The target is a multiprotein-bridging factor 1 family protein from Streptomyces.

Target sequence: MTEEQARGLGEYIKRLRESKGRGVRELARWSGLDAEVILRLESGHARHPRLDTLSSLASALEITLVDMLAESGQTTACGVPCIAAHLRQCYGHLPESVIREVEERVHRAASENDGVQQDLPPQQT

Starting binder sequence: SELLWYLAALLGENPDVSEELLDAGHEIYKHAVKENPDDEMHRDGFRFFRRQARKIRAARRAQ

Here is the predicted structure of the unmutated complex.
């Protein structure tokens, strides 16, 4: 992950946490992470965050992991067309049905965040 | 590397993905890890992808 990607991820996580009125200690408790891990992420100093860590944060912040990744760096978030074009460019041997399924799943995840998951009740441990 | 993370994340949020997507994603990740063996993000992503795929297939077998 580049410095810009790590900074974008950290800024997004911090903004989302603050919009929900949560402190870093609360988020640590809800996600099962150390507060220090969250602080390193929010400051952009975690260049190799684990997907398990991000998945736990996304769940605690009530968004999908796909949405968290899409909002963090904006590089692949230029949209689902960018993902499909990248797959065709780098993995041109893939069946077209697989590439289309990836497109559909990314669009579905984005739609779920925008239309269905506007205000979920807290789903604590 | 961002593409690979999207593939892994899709599995965690879409348990109804096709077996073809599971197989393709596995080959993509395996290829990426072989080409860049020092990239921890690729190895972490592959581990996460494989775990999610295993959960999906186990759930399908239980149905």
């Amino acid at each position: 992950m580049t410095e810009e990607q790590a900074r974008g991820l950290g800024e997004y996580i911090k903004r989302l946490r603050e919009s929900k009125g949560r402190g870093v200690r609360e988020l640590a408790r809800w996600s099962g992470l150390d507060a220090e891990v969250i602080l390193r992420l929010e400051s952009g100093h975690a260049r190799h965050p684990r997907l398990d860590t991000l998945s736990s944060l996304a769940s605690a912040l009530e968004i999908t992991l796909v949405d968290m990744l899409a909002e963090s760096g904006q590089t692949t978030a230029c949209g689902v067309p960018c993902i499909a074009a990248h797959l065709r460019q780098c993995y041109g041997h893939l069946p077209e049905s697989v590439i289309r399924e990836v497109e559909e799943r990314v669009h579905r995840a984005a739609s779920e965040n925008d239309g269905v998951q506007q205000d979920l009740p807290p789903q604590q441990t | 590397s961002e593409l690979l993370w999207y593939l892994a994340a899709l599995l965690g949020e879409n348990p109804d993905v096709s077996e073809e997507l599971l197989d393709a994603g596995h080959e993509i990740y395996k290829h990426a890890v072989k080409e860049n063996p020092d990239d921890e993000m690729h190895r972490d992503g592959f581990r996460f992808f494989r775990r999610q795929a295993r959960k999906i297939r186990a759930a399908r077998r239980a149905q």

All structures and binding outcomes described here are computational predictions, and none has been measured.

The first step, Leu7Lys in the binder's first helix, is predicted to weaken binding relative to the parent sequence (the best design so far, here the starting one). Leu7 rests against the target's Val102, whereas the lysine variant cannot be placed reliably on the target. A charge is probably a poor match for this nonpolar spot.

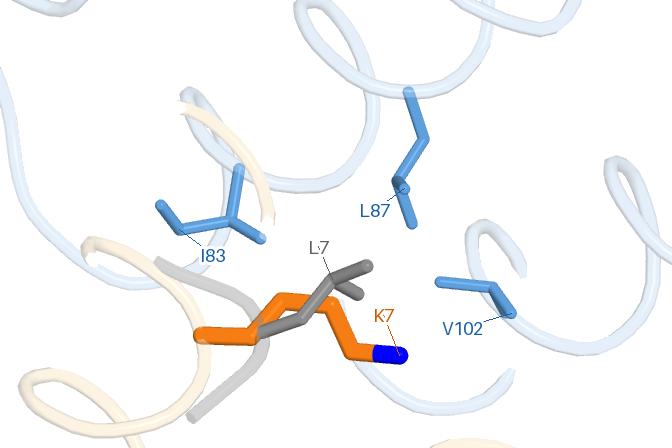
Leu7Lys beside the target's Ile83, Leu87 and Val102, with the old side chain in gray, the new one in orange and target residues in blue. Dashes in these pictures mark polar contacts in a single prediction; some don't hold up in repeat predictions, and the text doesn't count them.

With Phe48Arg, in the third helix, predicted binding is much weaker. The phenylalanine ring lies across the target's Leu51, Asp52, Ser55 and Leu65, and the arginine variant has no dependable binding geometry. Although arginine could in principle pair with Asp52, covering the two leucines seems to matter more.

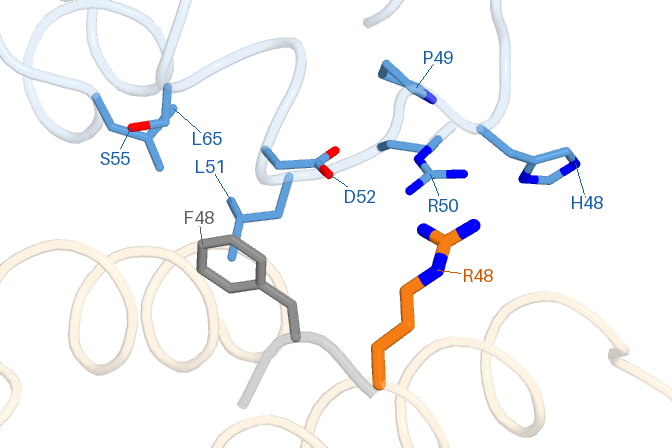
Phe48Arg with the target's Leu51, Asp52, Ser55, Leu65 and nearby residues.

Leu21Gln and Arg47Ser together leave predicted binding about the same. Position 21, in the second helix, trades the target's Glu101 and Val102 for Val98, while Ser47 removes a positive charge from beside the target's Arg50. The binder shifts, bringing its Leu4 against Tyr91 and losing contacts with Met1, Val106 and Arg105. Gains and losses may cancel, and the parent sequence stays.

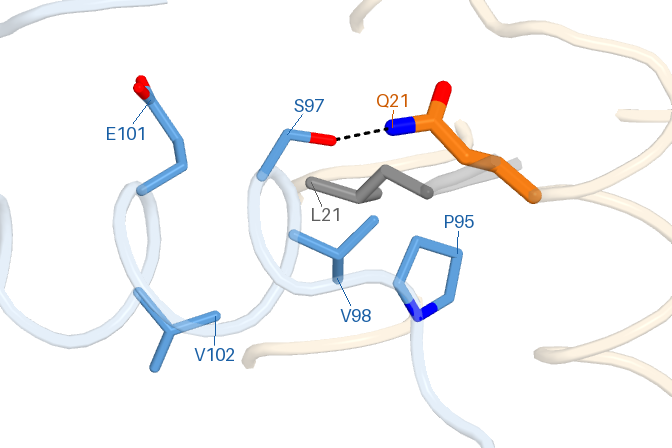
Leu21Gln near the target's Val98, Glu101 and Val102.

The combination of Leu10Arg, Glu20Gln and Arg47Lys scores far below the parent sequence, and its placement is uncertain. In the parent, Leu10 of the first helix nestles against the target's Val102, Arg105 and Val106, Glu20 only grazes Val98, and Arg47 sits near Arg50. Putting an arginine among valines and next to another arginine is a plausible cause, but this step cannot separate the substitutions.

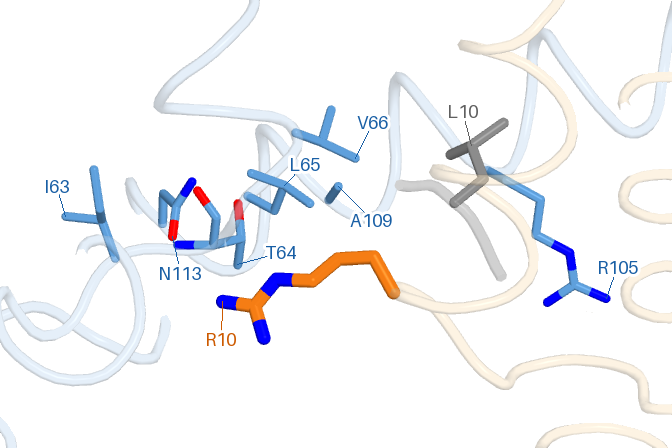
Leu10Arg, laid onto the earlier design's pose, near the target's Leu65, Val66 and Arg105.

Reversing a charge in the third helix with Arg51Glu makes little difference to predicted binding. Arg51 forms a salt bridge with the target's Asp52, and glutamate finds no lasting partner. The bridge apparently contributes little, as is common for ion pairs exposed to water. Arg51 is retained.

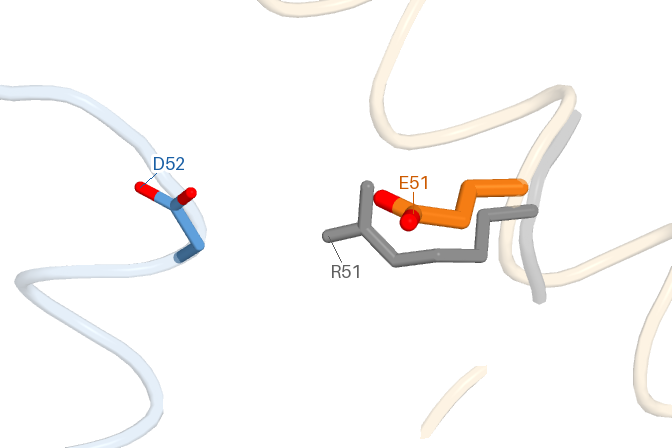
Arg51Glu beside the target's Asp52.

Ala9Ile, in the first helix, is predicted to weaken binding. Alanine's methyl group sits against the target's Leu65 and Val66, and with isoleucine the complex is no longer modelled convincingly. Even on a hydrophobic surface, a larger, branched side chain may simply have no room.

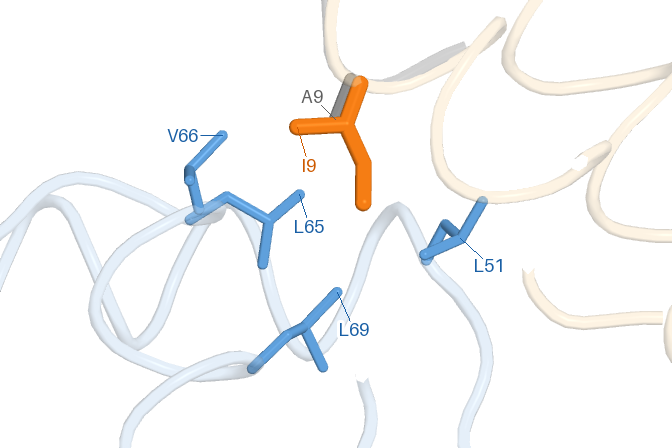
Ala9Ile among the target's Leu51, Leu65, Val66 and Leu69.

Predicted binding is also weaker with Asp44Phe. From the third helix, Asp44 lies against the target's Arg50 and hydrogen-bonds to the backbone of Leu51. The variant has no trustworthy pose, and a phenyl ring could neither replace that bond nor offer a negative charge to the arginine.

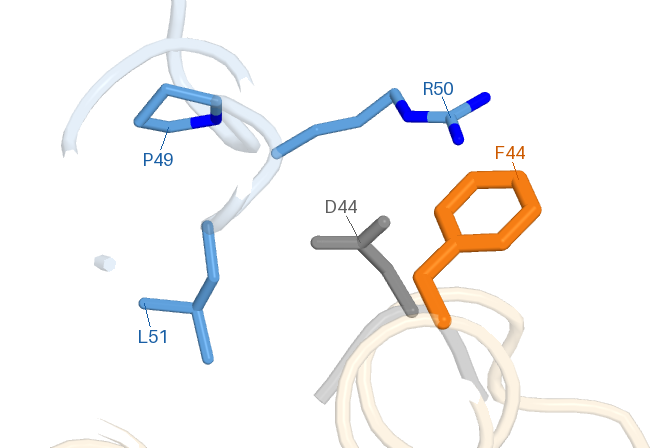
Asp44Phe next to the target's Pro49, Arg50 and Leu51.

The Ala8Leu variant scores below the parent sequence. Ala8, in the first helix, only brushes the target's Leu51, which might suggest a gap to fill, yet the leucine variant fails to settle into a clear position. Crowding is possible, though the contacts do not establish it.

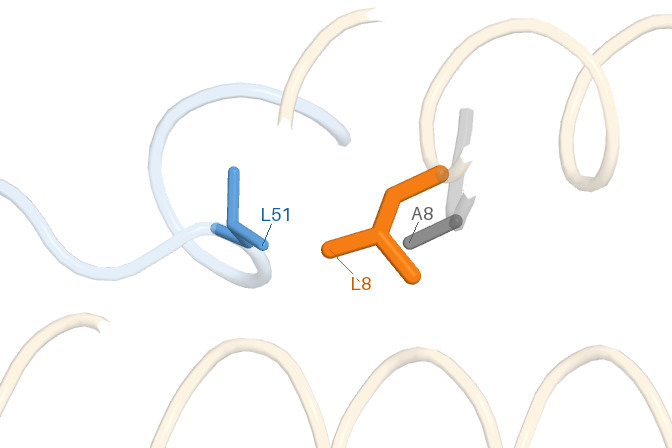
Ala8Leu beside the target's Leu51.

Tyr6Glu, Asp16Glu and Arg47Lys, made together, are predicted to weaken binding greatly, leaving no reliable complex. Tyr6 in the first helix had covered the target's Val66, Ala70 and Ile83, and Asp16, in the following loop, had held Arg105 through a salt bridge and a backbone hydrogen bond. The other two substitutions preserve charge, so a carboxylate on that nonpolar patch is the likeliest cause, although it is not tested alone.

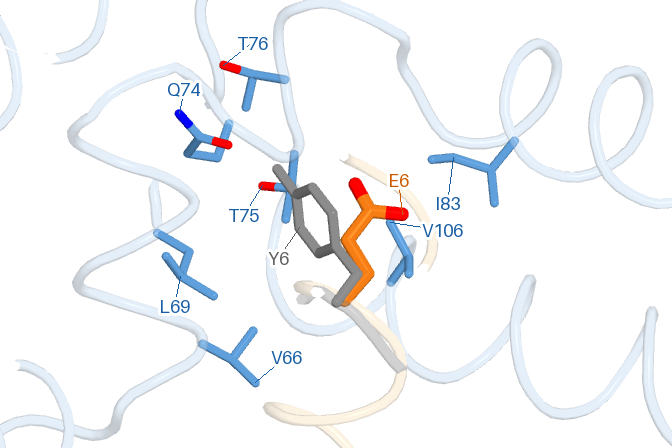
Tyr6Glu near the target's Val66, Leu69, Ile83 and Val106.

Tyr6Lys scores about level with the parent sequence and is not kept. Lysine leaves the tyrosine's patch for the target's Thr75. Nearby contacts rearrange, with the binder gaining Cys82 and a backbone hydrogen bond to Tyr91 while its Leu10 loses Val102. The ring is evidently dispensable, and a long, flexible side chain may be able to steer its charge away from the nonpolar surface.

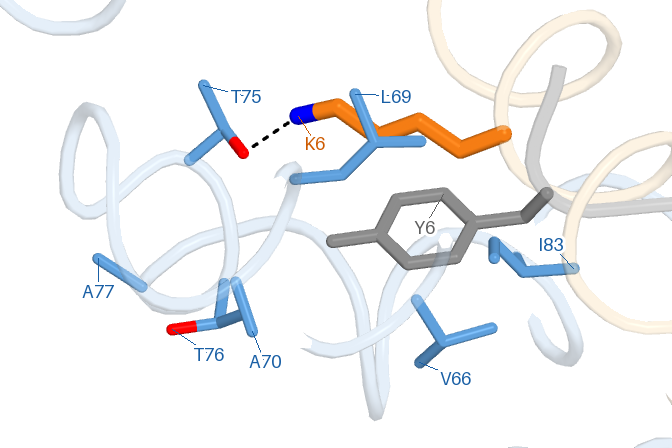
Tyr6Lys with the target's Val66, Ala70, Thr75 and Ile83.

With Tyr6Met, predicted binding is stronger. Methionine keeps the target's Val66 and Ile83, gives up Ala70 and reaches Leu69 and Val106, while the binder's Glu20 settles against Val98. A flexible, nonpolar chain probably follows this hydrophobic hollow better than a rigid ring does. This variant becomes the parent sequence.

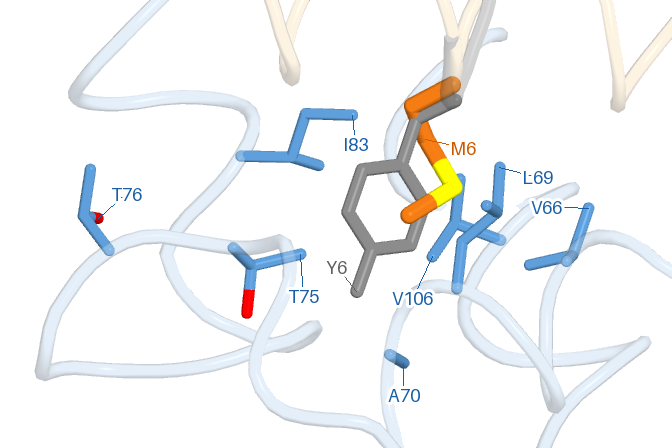
Tyr6Met among the target's Val66, Leu69, Ile83 and Val106.

Glu2Leu, at the start of the first helix, is predicted to strengthen binding and is carried forward. In the current parent, Glu2 lies against the target's Gln74, and leucine keeps that contact while adding Gln5. The binder's His31 also meets Tyr91, although some contacts with Leu87 and Val66 are lost. Leucine may be easier to bury against the glutamines than a charged group.

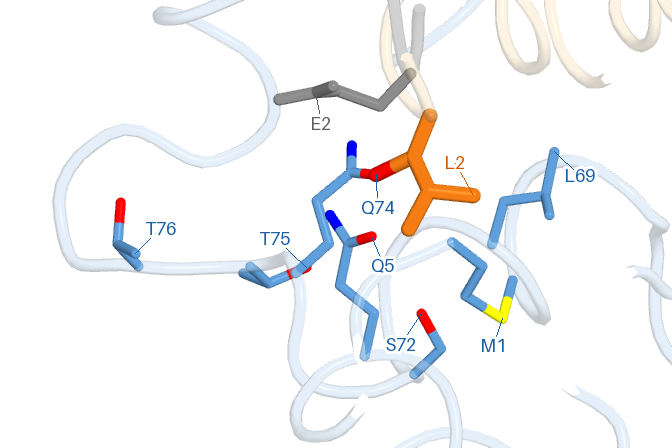
Glu2Leu near the target's Met1, Gln5 and Gln74.

Pairing Leu10Ile with Phe48Trp gives weaker predicted binding. Ile10 touches the same target residues as leucine, namely Val102, Arg105 and Val106. Trp48 stays on Leu51 and Leu65 and hydrogen-bonds to Asp52, but loses Ser55. The bulkier ring may fit less well despite its new bond, though the pair does not isolate that effect. Neither substitution is adopted here.

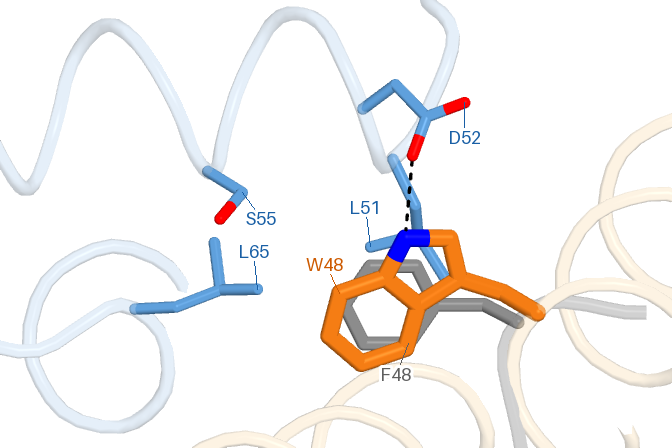
Phe48Trp against the target's Leu51, Asp52, Ser55 and Leu65.

A variant carrying Glu13Asp, Glu20Phe and Leu21Phe scores far below the parent sequence, with no credible pose. In the parent, Glu13 at the end of the first helix touches the target's Thr64 and hydrogen-bonds to the backbone of Leu65. Glu20 skims Val98, and Leu21 fits against Glu101 and Val102. Adjacent rings could crowd the second helix against the target, but the cause is unresolved.

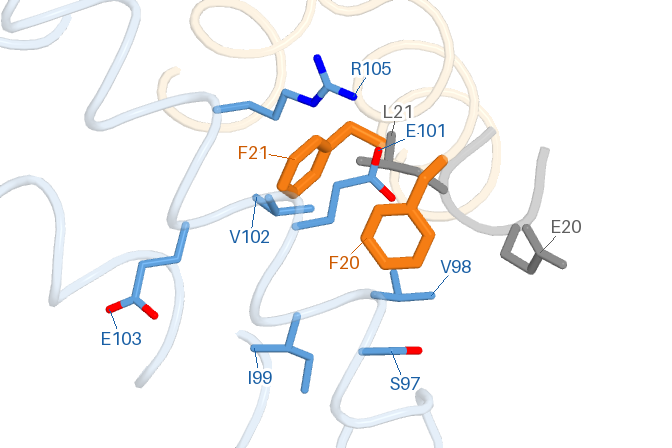
Glu20Phe and Leu21Phe, laid onto the earlier design's pose, near the target's Val98, Glu101 and Val102.

Leu3His, Trp5Tyr and Glu13Asp are jointly predicted to strengthen binding, and all pass into the parent sequence. His3 keeps leucine's contacts with the target's Ile83 and His86. Tyr5 stays on Leu51 and, while covering less of Leu54 and Leu69 than tryptophan, adds a hydrogen bond to the backbone of Pro49. Asp13 lies along Thr64, Leu65 and Val66, bonding to the backbones of both Leu65 and Val66. Elsewhere, the binder's Met6 gains Val66 and Ile83, and its Glu20 bonds to Ser97.

The added backbone bonds are a reasonable explanation, but no single substitution can be credited. Asp13 is at least tolerated here, which points toward the phenylalanines as the problem in the previous step.

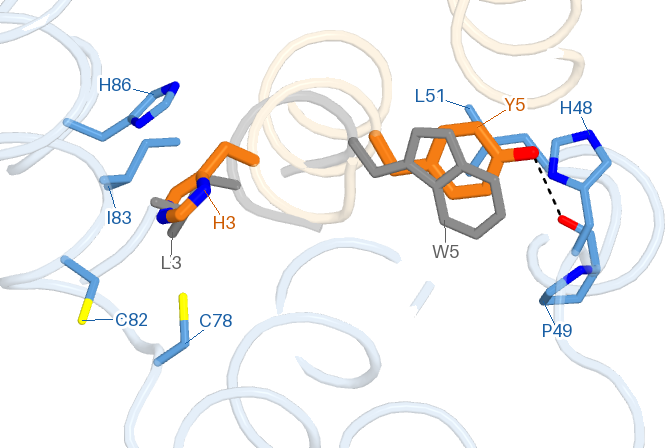
Trp5Tyr and Leu3His with the target's Pro49, Leu51, Ile83 and His86.

Predicted binding is essentially unchanged by Glu40Lys, and the parent sequence stands. Glu40, in the third helix, has only a glancing contact with the target's His48, and lysine has no persistent one. Charge seems to matter little at this edge of the interface.

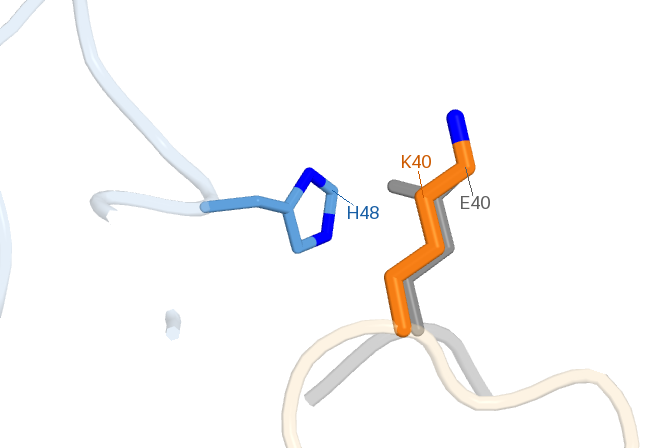
Glu40Lys near the target's His48.

Leu10Ile with His42Arg scores above the parent sequence, and both are kept. Ile10 retains the target's Val102 and Arg105 but loses Val66 and Val106, while position 42 in the third helix makes no consistent target contact with either residue. The contacts do not explain the gain. Since Ile10 is acceptable in this setting, Trp48 becomes the stronger suspect in their earlier pairing.

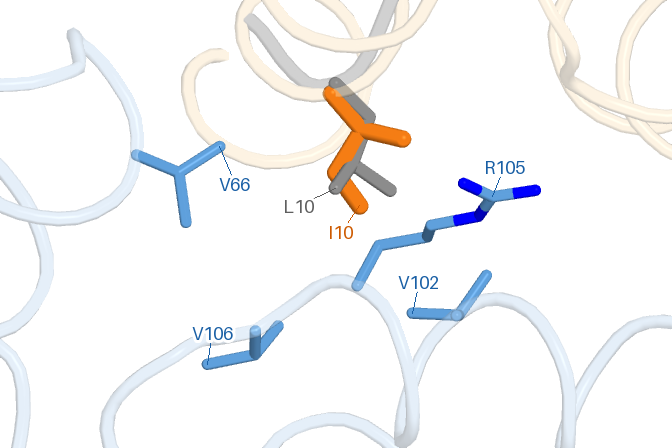
Leu10Ile among the target's Val66, Val102, Arg105 and Val106.

Phe48Asn is predicted to weaken binding sharply. Where the ring spanned the target's Leu51, Asp52, Ser55 and Leu65, asparagine scarcely reaches Leu51. The binder's Asp13 also loses its packing against Thr64 and Leu65, and a new salt bridge from Asp16 to the target's Arg108 does not compensate. Taken with the arginine and tryptophan variants, this suggests that the site favors a nonpolar ring of phenylalanine's size.

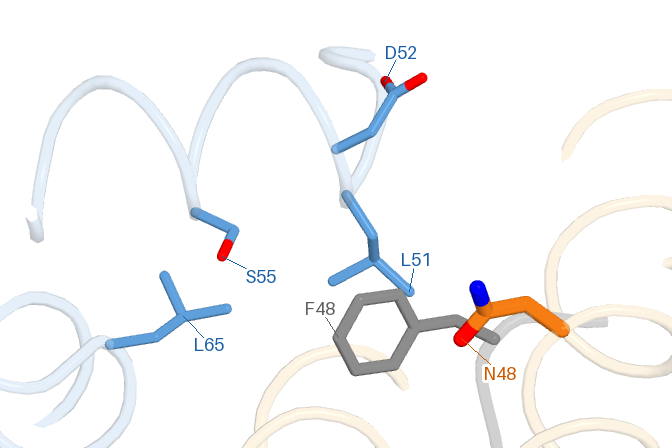
Phe48Asn with the target's Leu51, Asp52, Ser55 and Leu65.

With Met6Ser, predicted binding is weaker. Methionine fills the space among the target's Val66, Leu69, Ala70, Ile83 and Val106, whereas serine only faintly touches Val66, Leu69 and Ile83. New contacts from the binder's Tyr5 to Leu69 and Arg47 to Asp52 do not make up for it. Serine probably lacks the reach and hydrocarbon bulk that tyrosine, lysine and methionine all offer, and Met6 stays.

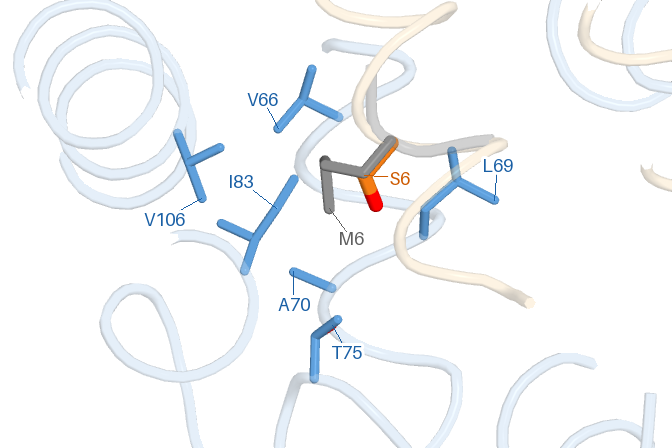
Met6Ser among the target's Val66, Leu69, Ala70, Ile83 and Val106.

The best design overall carries Glu2Leu, Leu3His, Trp5Tyr, Tyr6Met, Leu10Ile, Glu13Asp and His42Arg. Its predicted binding is much stronger than that of the starting design, and its interface is modelled with confidence.

Final binder sequence: SLHLYMLAAILGDNPDVSEELLDAGHEIYKHAVKENPDDEMRRDGFRFFRRQARKIRAARRAQ

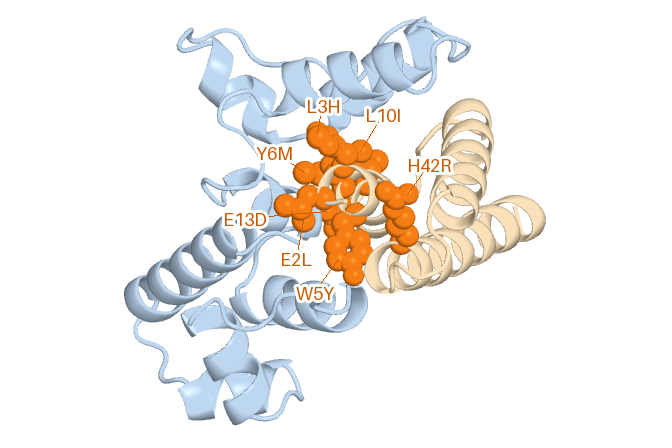
The whole final complex, with the target in pale blue, the binder in pale orange and side chains that differ from the start as orange spheres.

Against this target, the predictions favor a closely fitted nonpolar core supplied by the binder's first and third helices. They prefer phenylalanine at position 48 over the target's Leu51 and Leu65, methionine at 6 between Val66, Leu69, Ile83 and Val106, and leucine or isoleucine at 10 against Val102. Leucine suits positions 2 and 7, while small alanines suit 8 and 9.

Around that core, the favored design uses polar groups to hold the target's backbone: Tyr5 at Pro49, Asp13 at Leu65 and Val66, and Asp44 at Leu51. Of these, only Asp44 is tested on its own. The binder's loop residues Asn14, Asp16 and Ser18 engage the target's Arg105 and Glu101, and its second helix lies along Tyr91, Leu94 and Val98, though their individual contributions remain unclear.

The predictions argue against lysine at binder position 7, arginine or asparagine at 48, serine at 6, extra bulk at 8 or 9, and phenylalanine at 44. With less certainty, because they appear only in combinations, they also disfavor glutamate at 6, arginine at 10, tryptophan at 48 and paired phenylalanines at 20 and 21. Reversing the peripheral charge at 40 or 51 is expected to change little.